Fitting a nanobody to a ParE-like toxin domain

How can a binder cover greasy side chains when charged groups lie right beside them? Burying hydrocarbon is favorable, but stripping water from a charge is costly unless a partner takes its place. That was the problem posed by this site on a ParE-like toxin domain-containing protein from the PVC group. All structures and binding effects described here were computed, and none was measured.

The target sequence was: MKSRTRPSFWRAYDSLDPRTREAARRAYRLFADDPDHPSLRFKKLGGYEHLWSVRISEQYRAVGERSGEIVVWIWIGTHNDFDKLFG

The starting nanobody was: QLQLVESGGGLVQAGGSMRLSCAASGTPINQLFGWHRQAPGKQRELVAKIIFDSTYYDDSVKGRFTISRDNTKNTVYLQMNSLKVEDTAVYYCAAYALNGNKTAYWGQGTQVTVSS

Numbering runs sequentially along each chain, without an antibody scheme. Each trial mutated the best nanobody so far, called the reference, in its binding loops, CDR1, CDR2 and CDR3.

Trial 1 combined I51→D and T55→M in CDR2 and was predicted to destabilize the complex greatly. I51 had rested against target I74, while T55 only grazed the target loop from G47 to E49. The variant could not be placed reliably, but a carboxylate beside a hydrophobic side chain was a plausible liability.

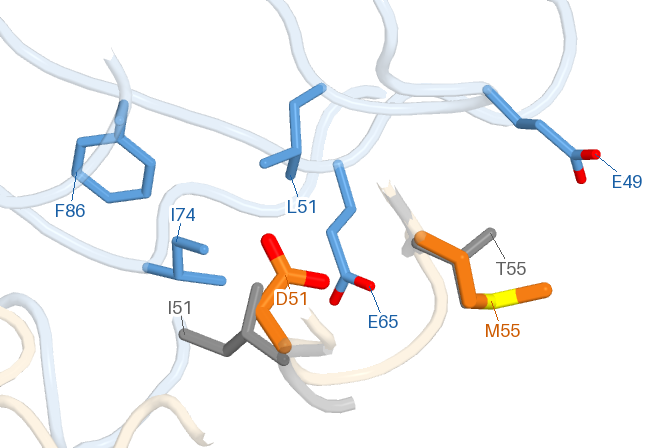
I51→D and T55→M are overlaid on the earlier pose near target E49, L51 and I74, with old side chains gray, new ones orange and target residues blue. The close-ups each come from a single predicted structure, whose polar contacts are dashed; the discussion ignores those that don't recur across predictions.

Trial 2 made L98→H and N99→Y in CDR3, a pair expected to reduce affinity. L98 had touched target W75 and L85, with a backbone hydrogen bond to W75, and N99 had brushed target R11. The new geometry was uncertain, though the more polar histidine may have suited that patch less well.

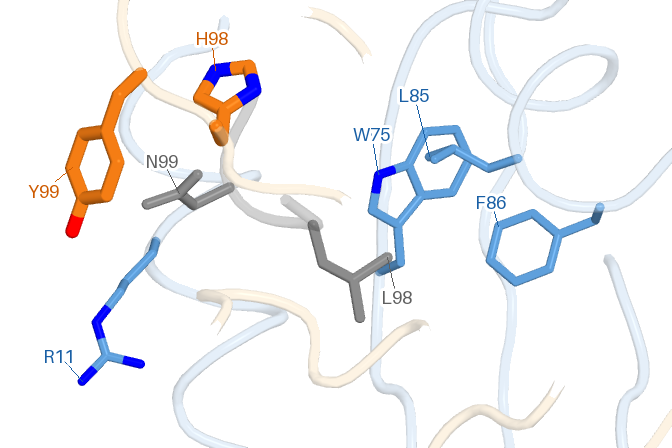
L98→H and N99→Y are overlaid on the earlier pose near target R11, W75 and L85.

In trial 3, I51→M, D53→R and T55→N were expected to reduce affinity sharply. They replaced the isoleucine lying against target I74, reversed a charge near target H50 and E65, and altered a peripheral threonine. No dependable arrangement emerged to show which mattered.

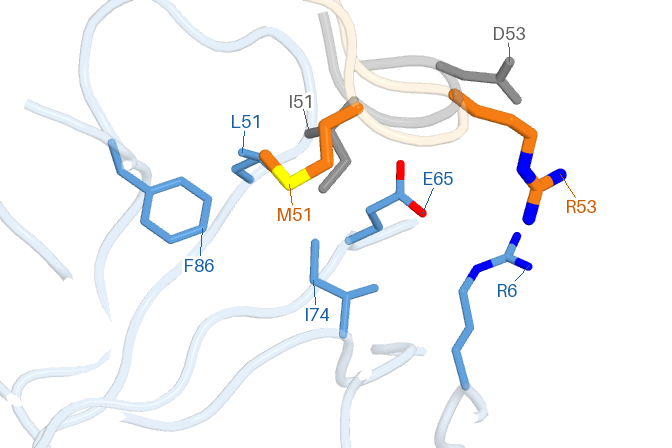
I51→M and D53→R appear with target R6, E65 and I74.

Trial 4, K49→L with F52→Y in CDR2, brought a large predicted destabilization. K49 had donated a hydrogen bond to the backbone of target L85, which a leucine side chain cannot do. F52 had nestled among target R6, E65 and I74, where an added hydroxyl might not fit. With the pose unresolved, both explanations remained conjecture.

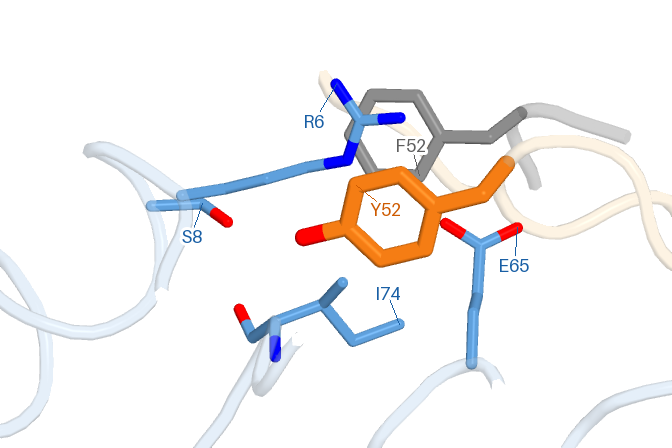
F52→Y is overlaid on the earlier pose among target R6, E65 and I74.

Trial 5 introduced Y56→K in CDR2 and N101→A in CDR3 and was expected to enhance affinity. Lysine preserved the tyrosine's contact with target G47 and Y48 and added a hydrogen bond to the backbone of target G87, the chain's last residue. Its flexible hydrocarbon stem and charged tip may have allowed it to do both jobs. Position 101 had no steady contact before or after. Both mutations entered the reference.

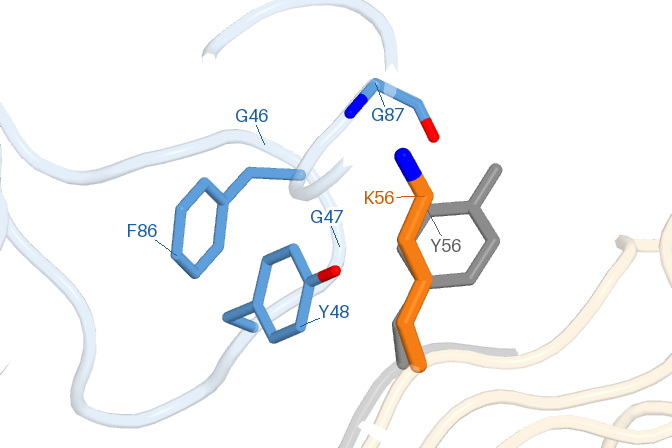
Y56→K is shown beside target G47, Y48 and G87.

Trial 6 paired K49→H with L98→Y and was predicted to destabilize the complex severely. In this reference, K49 hydrogen-bonded to the backbone of target K84, L85 and G87, and L98 lay against target S8 and W75. The variant's placement was unclear, but histidine probably lacked the reach of lysine, and tyrosine may have been too bulky.

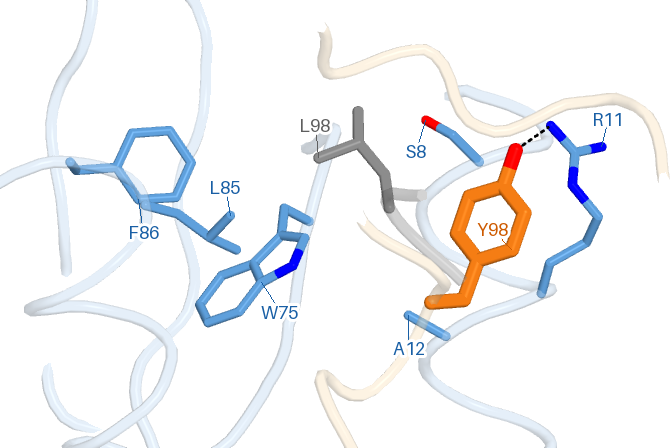
L98→Y appears with target S8, W75 and L85.

For trial 7, S54→L in CDR2 and G100→L in CDR3, a steep fall in affinity was expected. S54 had sat against target L51, and G100 had skimmed target A12, S15 and D81. Enlarging two small residues could have caused crowding, although there was no trustworthy pose to confirm it.

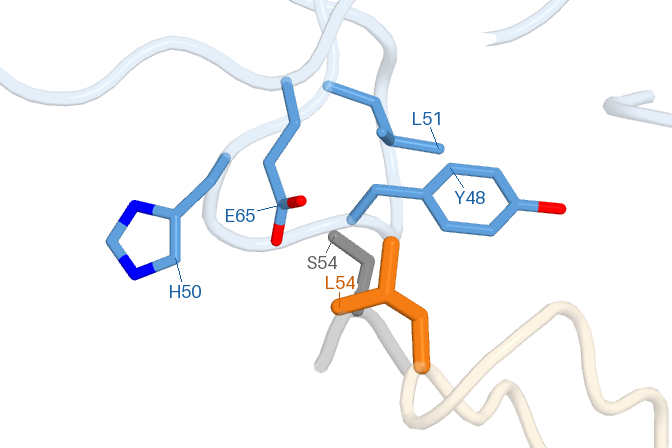
S54→L is shown with target Y48, L51 and E65.

Trial 8 made K56→W and, in CDR3, Y96→F, and was predicted to destabilize the complex strongly. Tryptophan still touched target G47 and Y48 but lost the bond to G87. Phenylalanine kept only a glancing contact with target L85, and binder K102 parted from target D81. New hydrogen bonds from binder K49 and S54 to target Y48 and E65, respectively, apparently did not compensate.

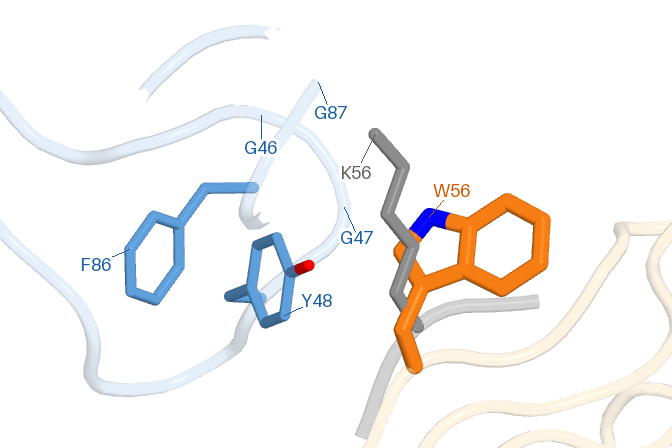
K56→W is shown beside target G47, Y48 and G87.

In trial 9, L32→K in CDR1, F52→L and K56→R were expected to reduce affinity greatly. They put a charge where leucine had met target L85, removed the ring beside target R6 and I74, and replaced the lysine bonded to target G87. The complex could not be modelled with confidence, so the arginine could not be judged separately.

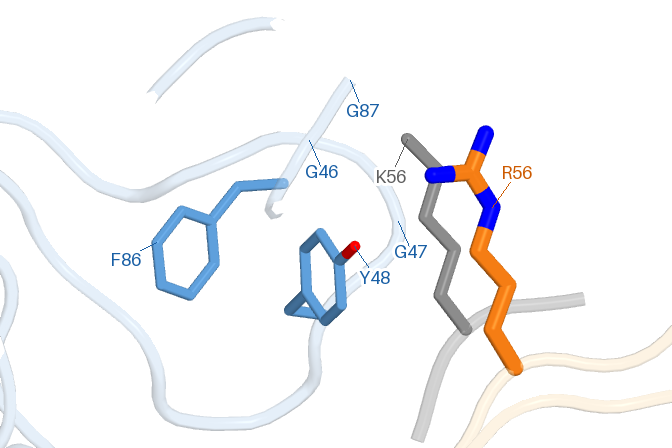
K56→R is shown beside target G47, Y48 and G87.

Trial 10 combined N30→D in CDR1 with Y96→R and was predicted to stabilize the complex. Where asparagine had merely brushed target R11, aspartate formed a salt bridge with it and also touched target S8. Arginine retained the contact with target L85, presumably through its long stem. Elsewhere, L32 reached target F86, F52 reached target S8, and D53 paired with target R6. Better charge matching was a likely contributor, and both mutations were carried forward.

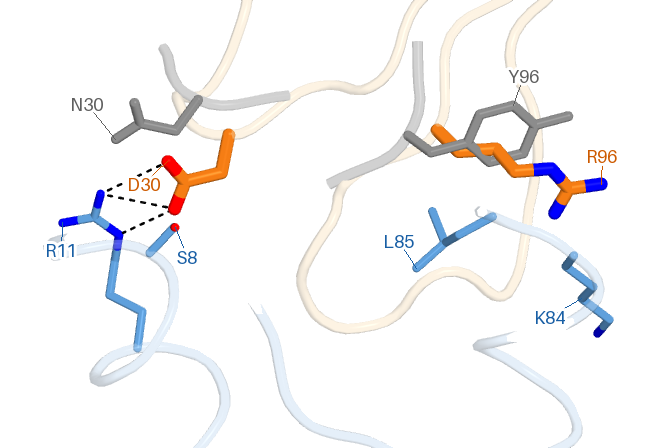
Y96→R and N30→D appear with target S8, R11, K84 and L85.

Trial 11 brought L32→V together with A97→S and K102→D in CDR3, and enhanced affinity was expected. Valine kept target L85 but gave up F86, while position 97 stayed at the fringe of target L85. Reversing the charge at 102 turned a faint approach to target K84 into a salt bridge, albeit near the target's negative D81, and K49 regained its bond to the backbone of target K84. These gains may have outweighed the contacts lost with target S8, R6 and E65. This design became the reference.

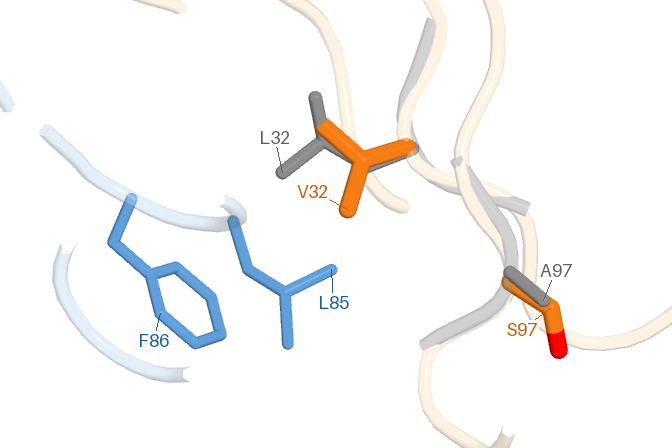
L32→V and A97→S appear with target L85 and F86.

Trial 12, comprising I51→W, F52→I and N99→D, was predicted to destabilize the complex greatly. Tryptophan gained a hydrogen bond to target E65 and firmer contact with I74, and aspartate formed a salt bridge with target R11. However, I52 lost the phenylalanine's hold on target R6 and I74, and D30 left target S8. The added bonds seemed a poor exchange for that packing.

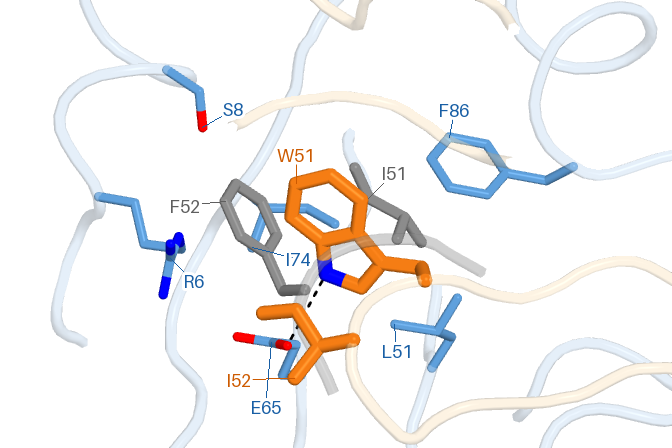
I51→W and F52→I are shown among target R6, E65 and I74.

In trial 13, F52→Q and T55→N were expected to reduce affinity. Glutamine stayed against target I74 and hydrogen-bonded to target S8, but no longer lay along target R6. Position 55 remained marginal. D53 gained bonds to target R6 and E65, while K49 lost its bond to target K84. Once more, a flat ring appeared hard to replace beside the arginine.

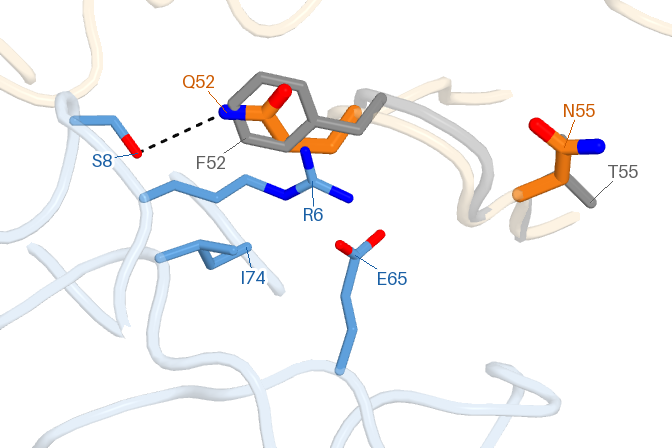
F52→Q and T55→N appear with target R6, S8 and I74.

Trial 14 made Q31→Y in CDR1 and I51→V, which were predicted to stabilize the complex. Neither residue at 31 engaged the target steadily, and valine, like the isoleucine in the reference, touched it only lightly. The visible gains were nearby: D53 formed a salt bridge with target R6 and a backbone hydrogen bond to target E65, which also bonded to binder S54. The smaller valine may have let CDR2 settle, but its effect was not isolated. Both mutations joined the reference.

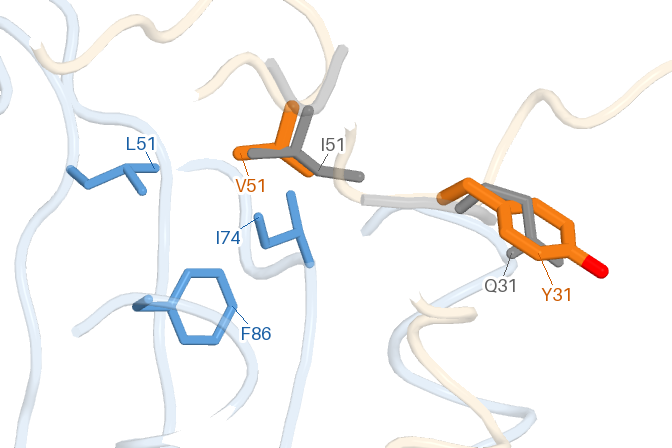
I51→V and Q31→Y appear with target L51, I74 and F86.

Trial 15, D53→R with N99→Q, was expected to leave affinity about the same, and the reference stood. Arginine traded the salt bridge with target R6 for a like-charge approach, but kept the backbone bond to target E65 and removed a negative charge beside it. Those effects may have cancelled. Glutamine maintained the contact with target R11 and added a bond to the backbone of target S8.

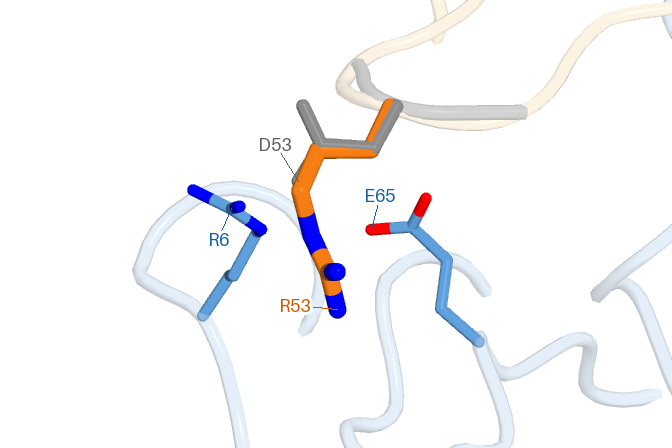
D53→R is shown with target R6 and E65.

Trial 16 paired K56→Y with R96→W and was predicted to destabilize the complex. Tyrosine covered target G47 and Y48 as lysine had, but tryptophan scarcely reached target K84 and L85, against which arginine had lain. K49 also lost its bond to target K84. Flexible, positive side chains seemed to suit this end of the target better than these rings did.

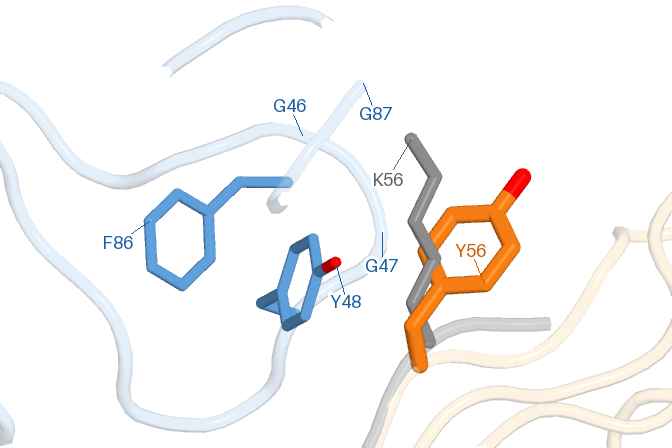
K56→Y is shown beside target G47, Y48 and G87.

With D53→Y and G100→N in trial 17, predicted stability was essentially unchanged, and neither was kept. Tyrosine gave up the salt bridge to target R6, but leaned on target E65 and preserved the backbone bond to it, suggesting that the main chain mattered more here than the charge. Position 100 had no lasting contact in either form.

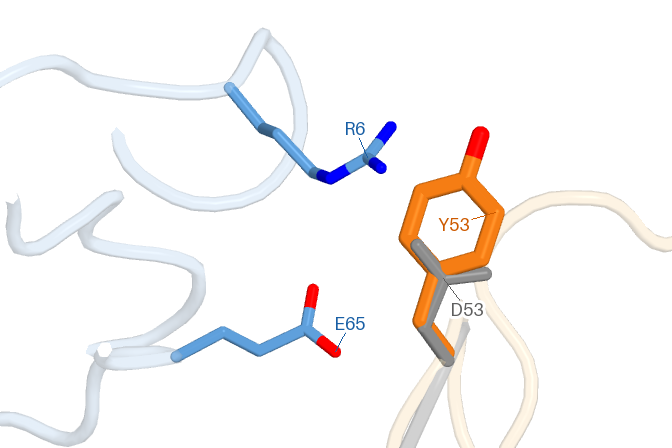
D53→Y is shown with target R6 and E65.

Trial 18 combined S97→D, G100→N and D102→N, with no appreciable change in expected affinity. Position 97 still only skirted target L85, and 100 stayed clear. Asparagine at 102 replaced the salt bridge to target K84 with a hydrogen bond and removed the like charge near target D81, perhaps an even trade. The reference was retained.

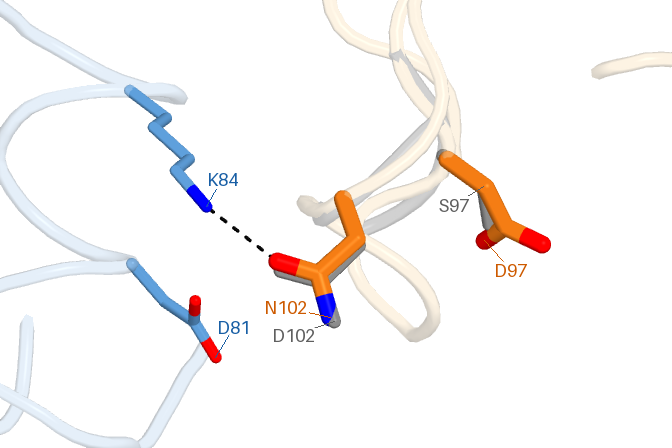
D102→N and S97→D appear with target D81 and K84.

The best design overall came from trial 14, and its confidently modelled complex was predicted to be far more stable than the starting one. It carried N30→D, Q31→Y, L32→V, I51→V, Y56→K, Y96→R, A97→S, N101→A and K102→D.

Its sequence was: QLQLVESGGGLVQAGGSMRLSCAASGTPIDYVFGWHRQAPGKQRELVAKIVFDSTKYDDSVKGRFTISRDNTKNTVYLQMNSLKVEDTAVYYCAARSLNGADTAYWGQGTQVTVSS

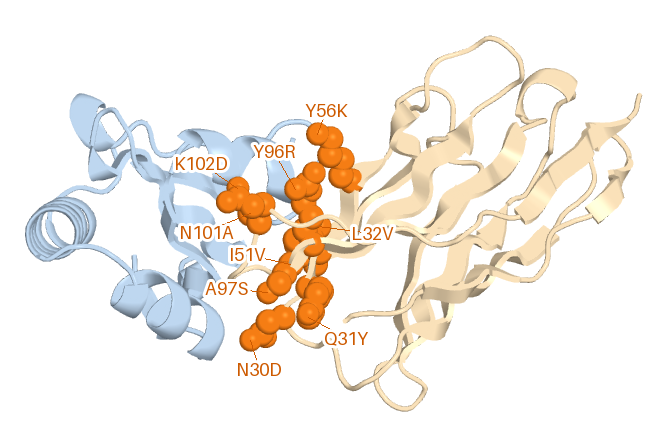
The whole final complex shows the target in pale blue and the binder in pale orange, with side chains that differ from the start as orange spheres.

The predictions favored a binder with a hydrophobic center: phenylalanine at 52 against target R6, E65 and I74, leucine at 98 against target W75, L85 and F86, and compact side chains at 32 and 101 beside target L85. Around that center they favored aspartate at 30 facing target R11, aspartate or asparagine at 102 facing target K84, and lysine at 49 bonding to the target's C-terminal backbone. Lysine at 56 and arginine at 96 supplied long, positive side chains that could also pack. Small residues at 51 and 54 accompanied good hydrogen bonding to target E65, while 53 accepted quite different side chains with its backbone bond intact.

The predictions disfavored designs that replaced binder K49, F52 or L98, put charge at 32 or 51, enlarged 51 or 54, or placed aromatic rings at both 56 and 96. Because the mutations always came in groups, each of these single-position preferences remained an inference.